Changing a nanobody against a metal-sensitive transcriptional regulator

The target is a metal-sensitive transcriptional regulator from Gammaproteobacteria, possibly one domain of it: MALRLKRAEGQIRGVLRMMENGDSCNDIAQQLAAARNALDRAFFEMMACRIESEIMTTPSDLEKHERVSEILKVLSKYA

The starting binder is this nanobody, numbered sequentially along its chain: QVQLVETGGGLVQAGGSLRLSCAASGNIPSDAIYGWFRQAPGKQRELVAAIVSESTTNYADSVKGRFTISRDNTKGSVYLQMNSLKPEDTAVYYCAAFGLTDNGRIGAYWGRGTQVTVSS

Modelled complex:
């Protein structure tokens, strides 16, 4: 989690340096896409962590299932 | 591009068993989340079972103890073992995978569905 966010932070800083250096829009876009991918990965890992936490810690089986269903709906819509 | 295909549906007598399989046509990461969903006529699609990573699972109360979700990461397959089937289990069953696409965006992949009909 934190390592993926640190990677994204470094990639965003890299984009800013490329903009200051006047690098091509295509090169900047490639680095920006890498940062976006790192953030997407972090978000997916957070949602998977939420599902596991609900399964392990929520005492009601009905409430567990409802919360897992809601998280999966978010993952569907985020796409 | 990932495509999911469900097999194993059909007509079965109450009390019987079926095993649904879901095969991916591409590589799905081992950390993908899988779910089996079902939609009966006139009803909304509902989550039946989910599997997170390799061992963490969740089931709807109506199927708990009768259905088992499992995955085989070496084959890229997901299964739903359905035992002690009841007429109320009659529905179209869909496999879904939630994870990253090959371009790094979060995506959901859905199968076309397979019909399960349980006669009394």
């Amino acid at each position: 989690m934190a390592l993926r966010l640190k990677r994204a932070e470094g990639q965003i800083r890299g984009v800013l340096r490329m903009m200051e250096n006047g690098d091509s829009c295509n090169d900047i876009a490639q680095q920006l896409a890498a940062a976006r991918n790192a953030l997407d990965r972090a978000f997916f890992e957070m949602m998977a962590c939420r599902i596991e936490s609900e399964i392990m810690t929520t005492p009601s089986d009905l409430e567990k299932h409802e919360r897992v269903s809601e998280i999966l709906k978010v993952l569907s819509k985020y796409a | 591009q990932v495509q999911l295909v469900e097999t194993g549906g059909g007509l079965v007598q109450a009390g019987g068993s079926l095993r649904l399989s879901c095969a991916a046509s591409g590589n799905i990461p081992s950390d993908a989340i899988y779910g089996w969903f079902r939609q009966a006529p006139g009803k909304q699609r509902e989550l039946v079972a989910a599997i997170v990573s390799e061992s963490t699972t969740n089931y709807a109360d109506s199927v708990k103890g009768r259905f088992t979700i499992s995955r085989d990461n070496t084959k890229g397959s997901v299964y739903l073992q359905m035992n002690s089937l009841k007429p109320e289990d009659t529905a179209v069953y869909y496999c879904a995978a939630f994870g990253l696409t090959d371009n790094g965006r979060i995506g959901a992949y859905w199968g076309r569905g397979t019909q399960v009909t349980v006669s009394s």

The site is mostly helical. The nanobody's CDR3 lies across the target's charged Arg36, Asp40 and Arg41 and hydrophobic Phe43, Phe44, Leu72 and Leu75, with CDR1 alongside. CDR2 and the neighbouring framework cover the target's Ile51, Glu52, Ile55, His65 and Val68. All structures and binding outcomes here are computed, and none is measured. Each step alters the best design so far, called the reference.

The first step is T56S/N58V/F98Y/I106L. In CDR2, Thr56 rests on the target's Ile55, and Asn58 touches Ile55, His65 and Val68, hydrogen-bonding to His65. In CDR3, Phe98 lies on the target's Leu72 and Leu75, and Ile106 on Asp40, Phe43, Phe44 and Tyr78. Predicted binding is improved, and this becomes the reference. Ser56 hydrogen-bonds to the target's Glu52, Val58 meets Lys64, His65 and Val68, and Tyr98 keeps both leucines. Leu106 trades the target's Tyr78 for Leu75 and Ala79 and adds a backbone hydrogen bond to Asp40. A better hydrophobic fit is plausible, though no substitution can be credited alone.

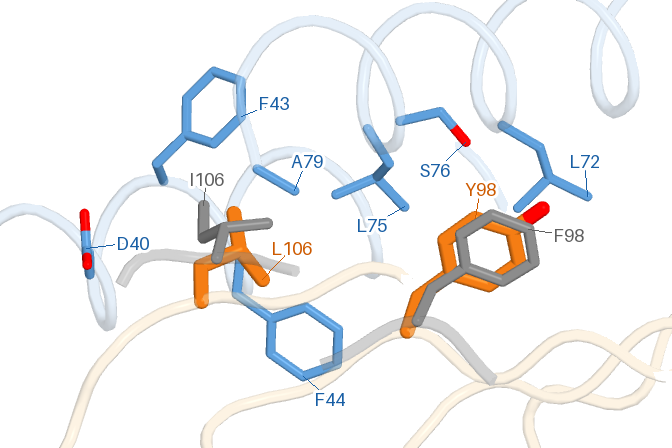
I106L and F98Y by the target's Asp40, Phe43, Phe44, Leu72 and Leu75, with old side chains gray, new ones orange and target residues blue. Only one of the repeated predictions is pictured each time, with dashes for its possible hydrogen bonds; the discussion ignores those that don't recur across predictions.

Next is A50P/V52L in CDR2, where Ala50 grazes the target's Val68 and Leu72, and Val52 contacts Ile51 and Glu52. The pair outperforms the reference in silico and is kept. Pro50 settles on the target's Val68, Leu52 retains valine's partners, and the binder's Ser56 reaches Ile55. Slightly larger nonpolar side chains probably fill this space better.

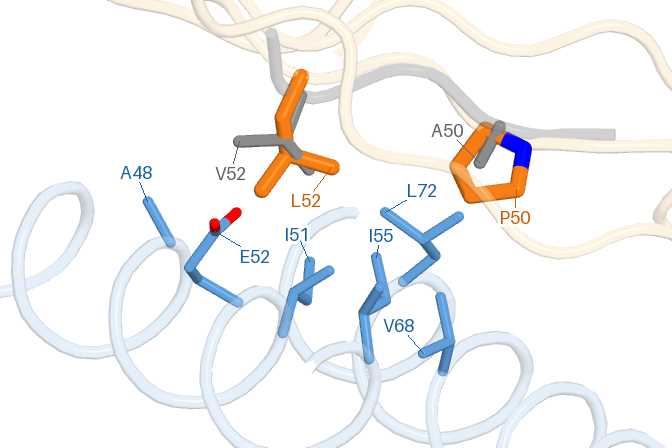
V52L and A50P near the target's Ile51, Glu52 and Val68.

I33V/Y59R/G99P/L106Y changes Ile33, which sits on the target's Phe44 and Ala48, along with Leu106 by the phenylalanines. The binder's Tyr59 and Gly99 only brush His65 and Phe44, respectively. Predicted binding is sharply reduced, with no reliable placement of the nanobody. Tyrosine may crowd position 106, or proline may distort CDR3, but there are no contacts to check.

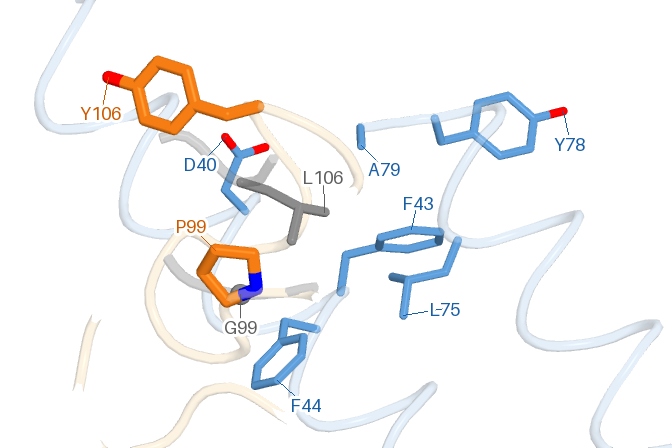
L106Y and G99P overlaid on the reference pose, near the target's Asp40, Phe43 and Phe44.

In D31N/Y98R/G99A/G107F, the binder gives up Asp31, salt-bridged to the target's Arg41, and Tyr98 on the leucine pair. Its two glycines lie just within reach of the target's Phe44 and Ala79. The variant underperforms badly in silico and yields no trustworthy complex. The loop may need its glycines for room or flexibility, although the cause is unresolved.

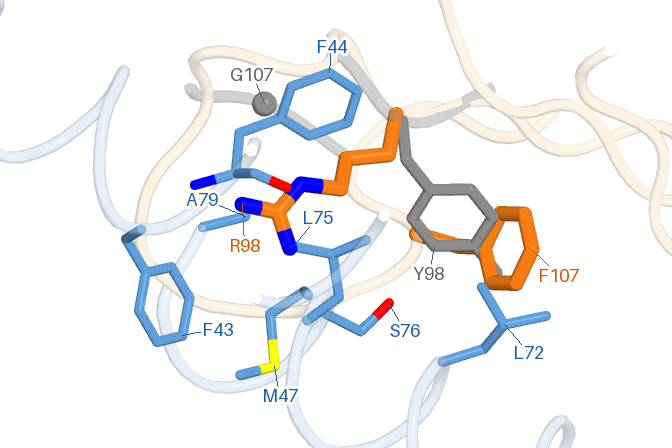
Y98R and G107F overlaid on the reference pose, near the target's Leu72, Leu75 and Ala79.

D31E/A32F/S56D/L106P alters the binder's bridge to Arg41, Ala32 at the edge of the target's Phe44, Ser56 at Glu52, and the well-packed Leu106. Predicted binding is reduced. Glu31 keeps the bridge and Phe32 adds little, while Asp56 puts negative charge beside the target's Glu52. Pro106 gains a backbone bond to the target's Ala79 but loses Phe44, Leu75 and the bond to Asp40. Repulsion and lost packing could both contribute.

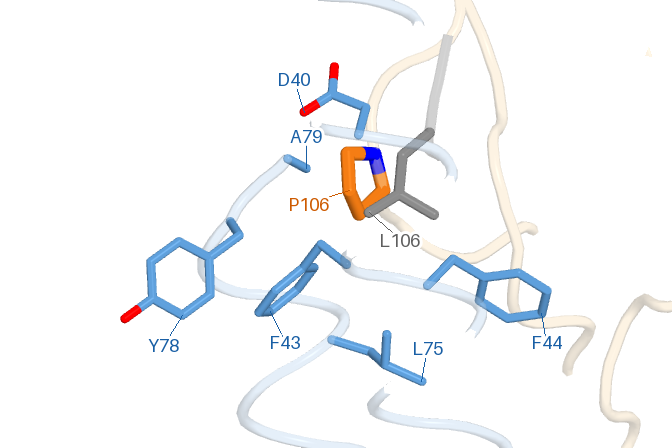
L106P among the target's Asp40, Phe43, Phe44, Tyr78 and Ala79.

L100P/G104E stays within CDR3, where Leu100 leans on the target's Asp40 and Arg41, and Gly104 skims Asn37 and Asp40. This design underperforms in silico. Pro100 shifts to the target's Arg41 and Phe44, Glu104 hardly engages, and the binder's Asn103 loses its backbone hydrogen bond to Asn37. That suggests a displaced loop tip.

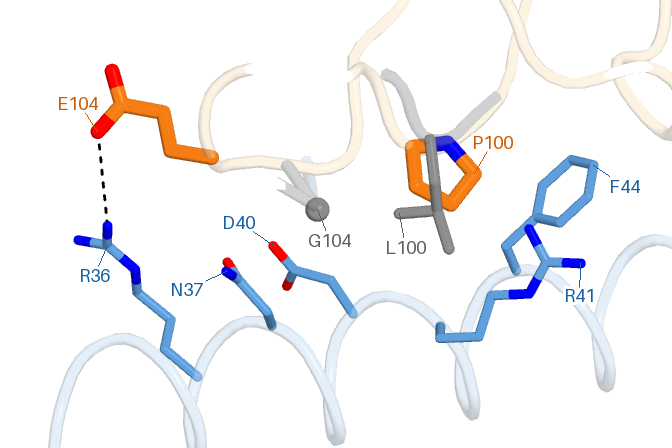
L100P and G104E near the target's Asn37, Asp40, Arg41 and Phe44.

I33M/L52Q/Y98D/L106Y replaces binder residues that pack against the target's Ala48, Ile51, Leu72 and Phe43, respectively, among others. Predicted binding is greatly reduced, and no dependable pose emerges. Polar glutamine and charged aspartate may suit these nonpolar surfaces poorly, and Tyr106 is again a suspect.

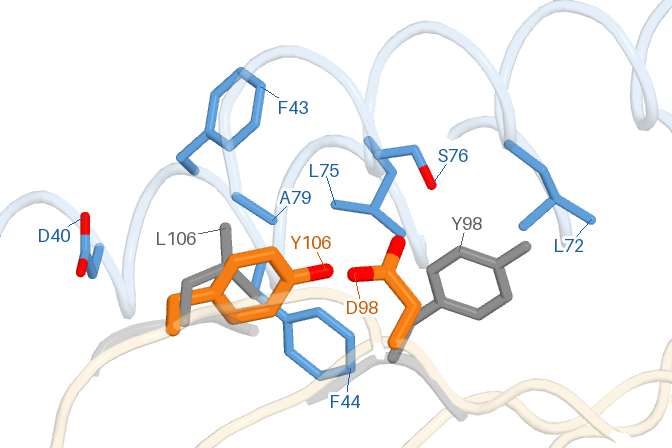
L106Y and Y98D overlaid on the reference pose, near the target's Phe43, Phe44, Leu72 and Leu75.

D31E/G104D/L106F/G107P revisits the Arg41 bridge and changes the binder's Leu106 along with nearby glycines that lightly touch the target's Asn37, Asp40 and Ala79. It underperforms by a wide margin in silico, leaving the binding mode uncertain. Glu31 has already proved able to make the bridge, so suspicion falls on a bulkier, stiffer CDR3.

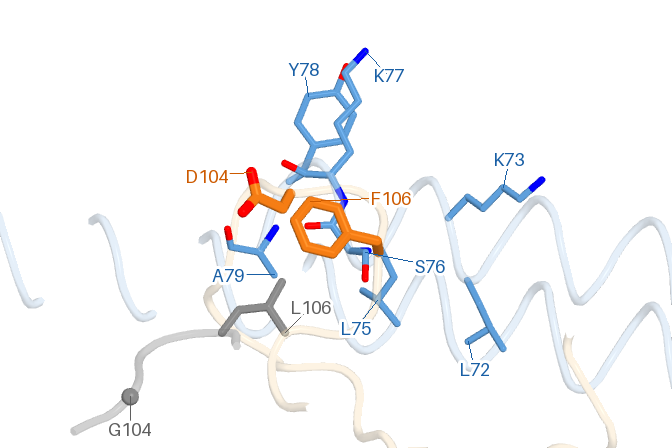
L106F and G104D overlaid on the reference pose, with the target's Leu72 and Leu75 through Ala79.

P29S/E54S changes a CDR1 proline and a CDR2 glutamate, neither in steady contact with the target. Predicted binding is improved, and both are carried forward. Ser54 hydrogen-bonds to the target's Glu52, while Ser29 only approaches Arg41. Replacing a carboxylate with a hydrogen-bond donor near an acidic residue is the likelier explanation, though the two are not tested apart.

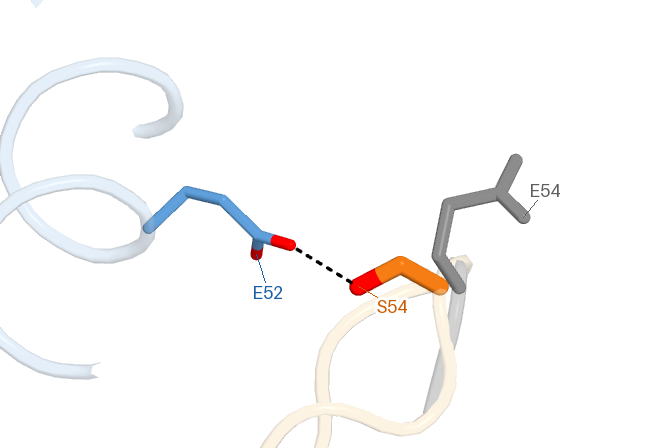
E54S beside the target's Glu52.

G99R/R105S replaces the glycine near the target's Phe44 and the binder's Arg105, which salt-bridges to Asp40 while lying against the like-charged Arg36. The result is strongly reduced predicted binding. Ser105 hydrogen-bonds to the target's Asn37, and Arg99 makes only glancing contact. The lost bridge may outweigh any relief from repulsion, though losing Gly99 could also matter.

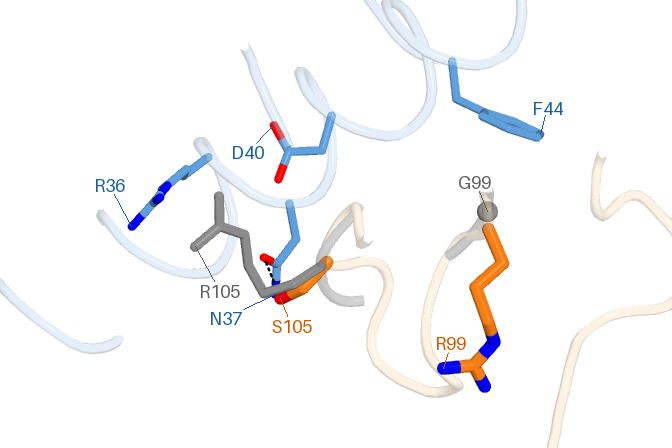
R105S and G99R near the target's Arg36, Asn37, Asp40 and Phe44.

L52Y/L106V exchanges the binder's leucines on the target's Ile51 and Glu52 and around Phe43 and Leu75. The variant underperforms in silico. Tyr52 moves from the target's Ile51 to Ala48, and both CDR2 serines lose their bonds to Glu52. Val106 no longer reaches the target's Phe43 or Leu75. One side chain seems too large and the other too short.

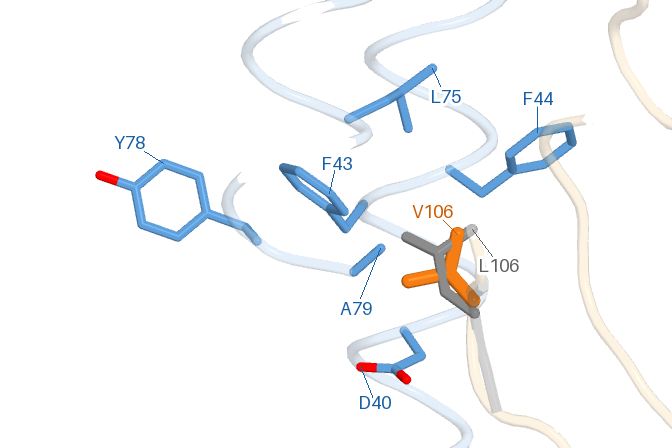
L106V among the target's Asp40, Phe43, Phe44, Leu75 and Ala79.

V58F/Y98R changes the valine on the target's Lys64, His65 and Val68, and the tyrosine on Leu72 and Leu75. Predicted binding is essentially unchanged, so the reference stays. Phe58 adds the target's Ile55, but neighbouring binder residues lose packing. Arg98 still lies along both leucines and hydrogen-bonds to the target's Ser76 and Leu72 backbone. Its long aliphatic stem apparently substitutes for the ring, so Y98R alone is unlikely to explain the earlier lost pose.

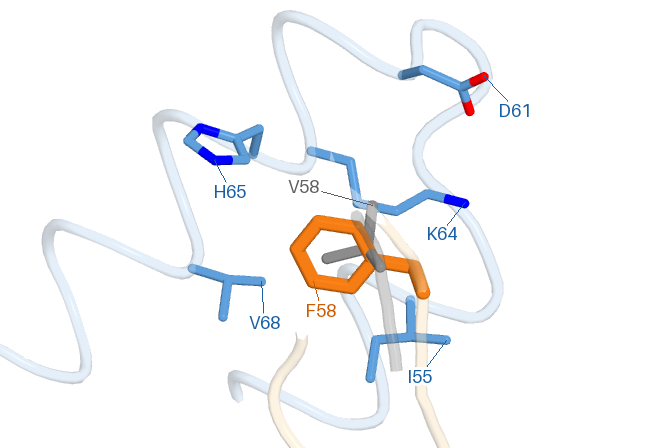
V58F by the target's Ile55, Lys64, His65 and Val68.

I33T/L52W acts on the binder's contacts with the target's Phe44 and Ala48, and with Ile51 and Glu52. It underperforms heavily in silico. Thr33 scarcely reaches the target. Trp52 packs against the target's Ile51 and Ile55, but the serine bonds to Glu52 disappear, as with tyrosine. A large ring here probably pushes CDR2 out of position.

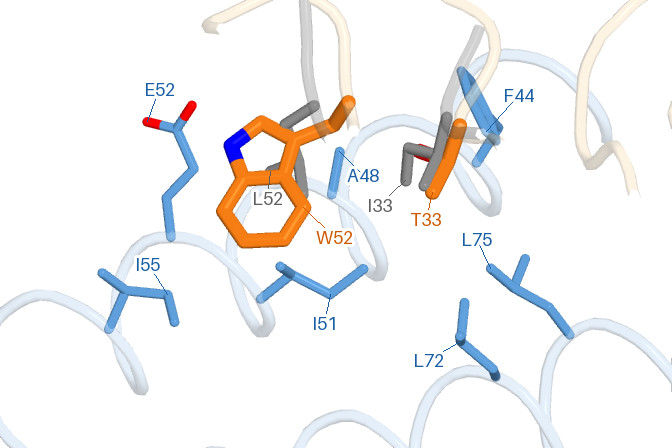
L52W and I33T near the target's Phe44, Ala48, Ile51, Glu52 and Ile55.

V58T/Y98T/L100D/R105Y alters the valine at the target's His65, the tyrosine at Leu72 and Leu75, and the leucine and arginine meeting Asp40. Predicted binding is much reduced. Thr58 keeps its partners and Asp100 bridges to the target's Arg41, but Thr98 loses Leu72 and Tyr105 cannot bridge to Asp40. The backbone bonds from the binder's Asn103 and Leu106 also vanish, suggesting that CDR3 has slipped.

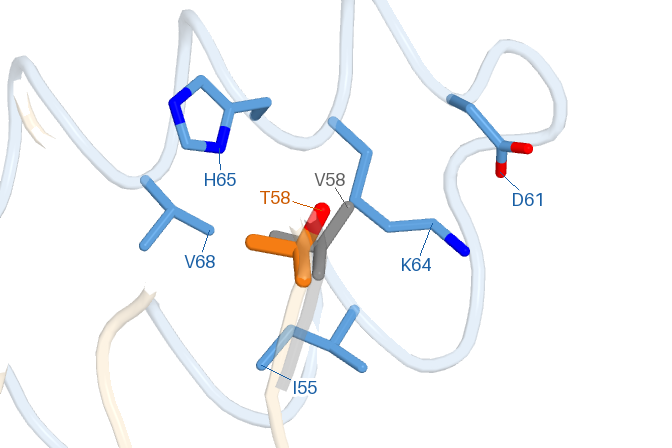
V58T by the target's Lys64, His65 and Val68.

S56K/N103Y/G104Y/R105L replaces the serine bonded to the target's Glu52 and the CDR3 tip that holds Asn37 and Asp40. This combination underperforms in silico. Lys56 forms a salt bridge with the target's Glu52, although Ser54 loses its bond there. Tyr104 rests on the target's Asn37, while Tyr103 and Leu105 largely disengage. The tip's lost polar contacts probably outweigh the new bridge.

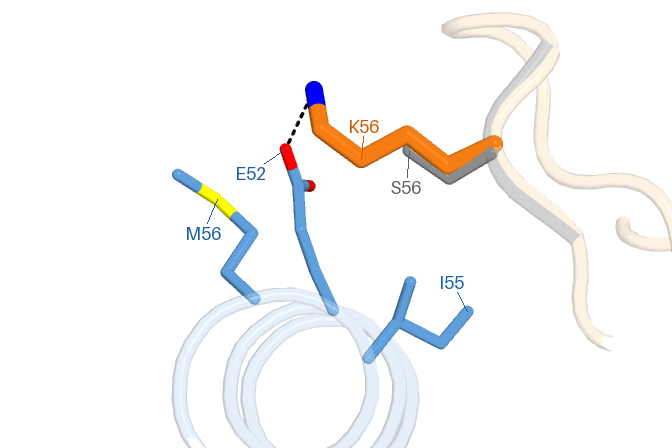
S56K by the target's Glu52, Ile55 and Met56.

P50L/L106N changes the proline on the target's Val68 and the leucine against Phe43, Phe44 and Leu75. Predicted binding is reduced. Leu50 contacts the target's Ile51 and Leu72 instead. Asn106 hydrogen-bonds to the target's Asp40 but leaves all three hydrophobic partners, which is likely a poor exchange.

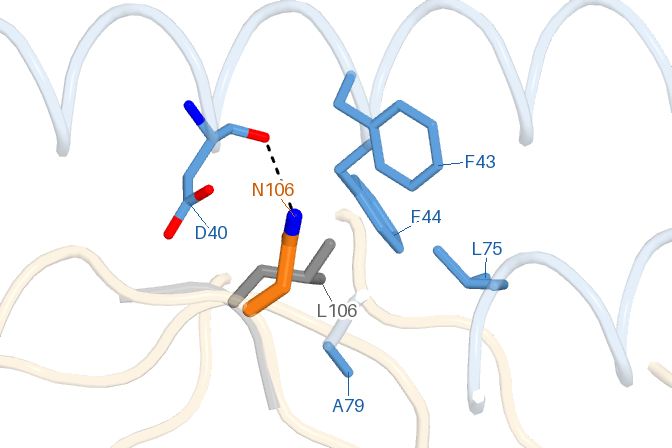
L106N among the target's Asp40, Phe43, Phe44 and Leu75.

The best design overall carries P29S/A50P/V52L/E54S/T56S/N58V/F98Y/I106L. It far outperforms the start in silico, with a confidently modelled interface: QVQLVETGGGLVQAGGSLRLSCAASGNISSDAIYGWFRQAPGKQRELVAPILSSSSTVYADSVKGRFTISRDNTKGSVYLQMNSLKPEDTAVYYCAAYGLTDNGRLGAYWGRGTQVTVSS

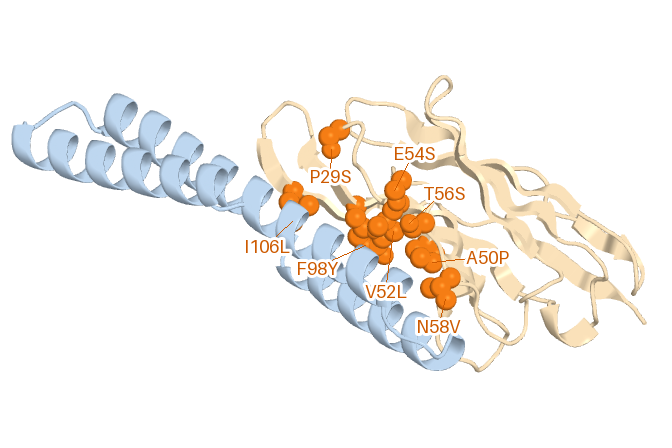
The final complex, with the target pale blue, the binder pale orange and side chains that differ from the start as orange spheres.

Substitutions always come in groups, so preferences at single positions remain inferences. The predictions favor medium-sized nonpolar side chains on the target's hydrophobic patches: Leu106 against Phe43, Phe44 and Leu75, Ile33 against Phe44 and Ala48, Leu52 against Ile51, and Pro50 and Val58 against Val68. Binder position 98 appears to need enough length to cover the target's Leu72 and Leu75, as tyrosine does. Around this packing, they favor the binder's Arg105 paired with Asp40, Asp31 with Arg41, serines at 54 and 56 bonded to Glu52, and a CDR3 tip that keeps its backbone bond to Asn37. They disfavor aromatic rings at binder positions 52 and 106, short or polar side chains at 106, acidic residues near the target's Glu52, and replacing the CDR3 glycines at 99, 104 and 107.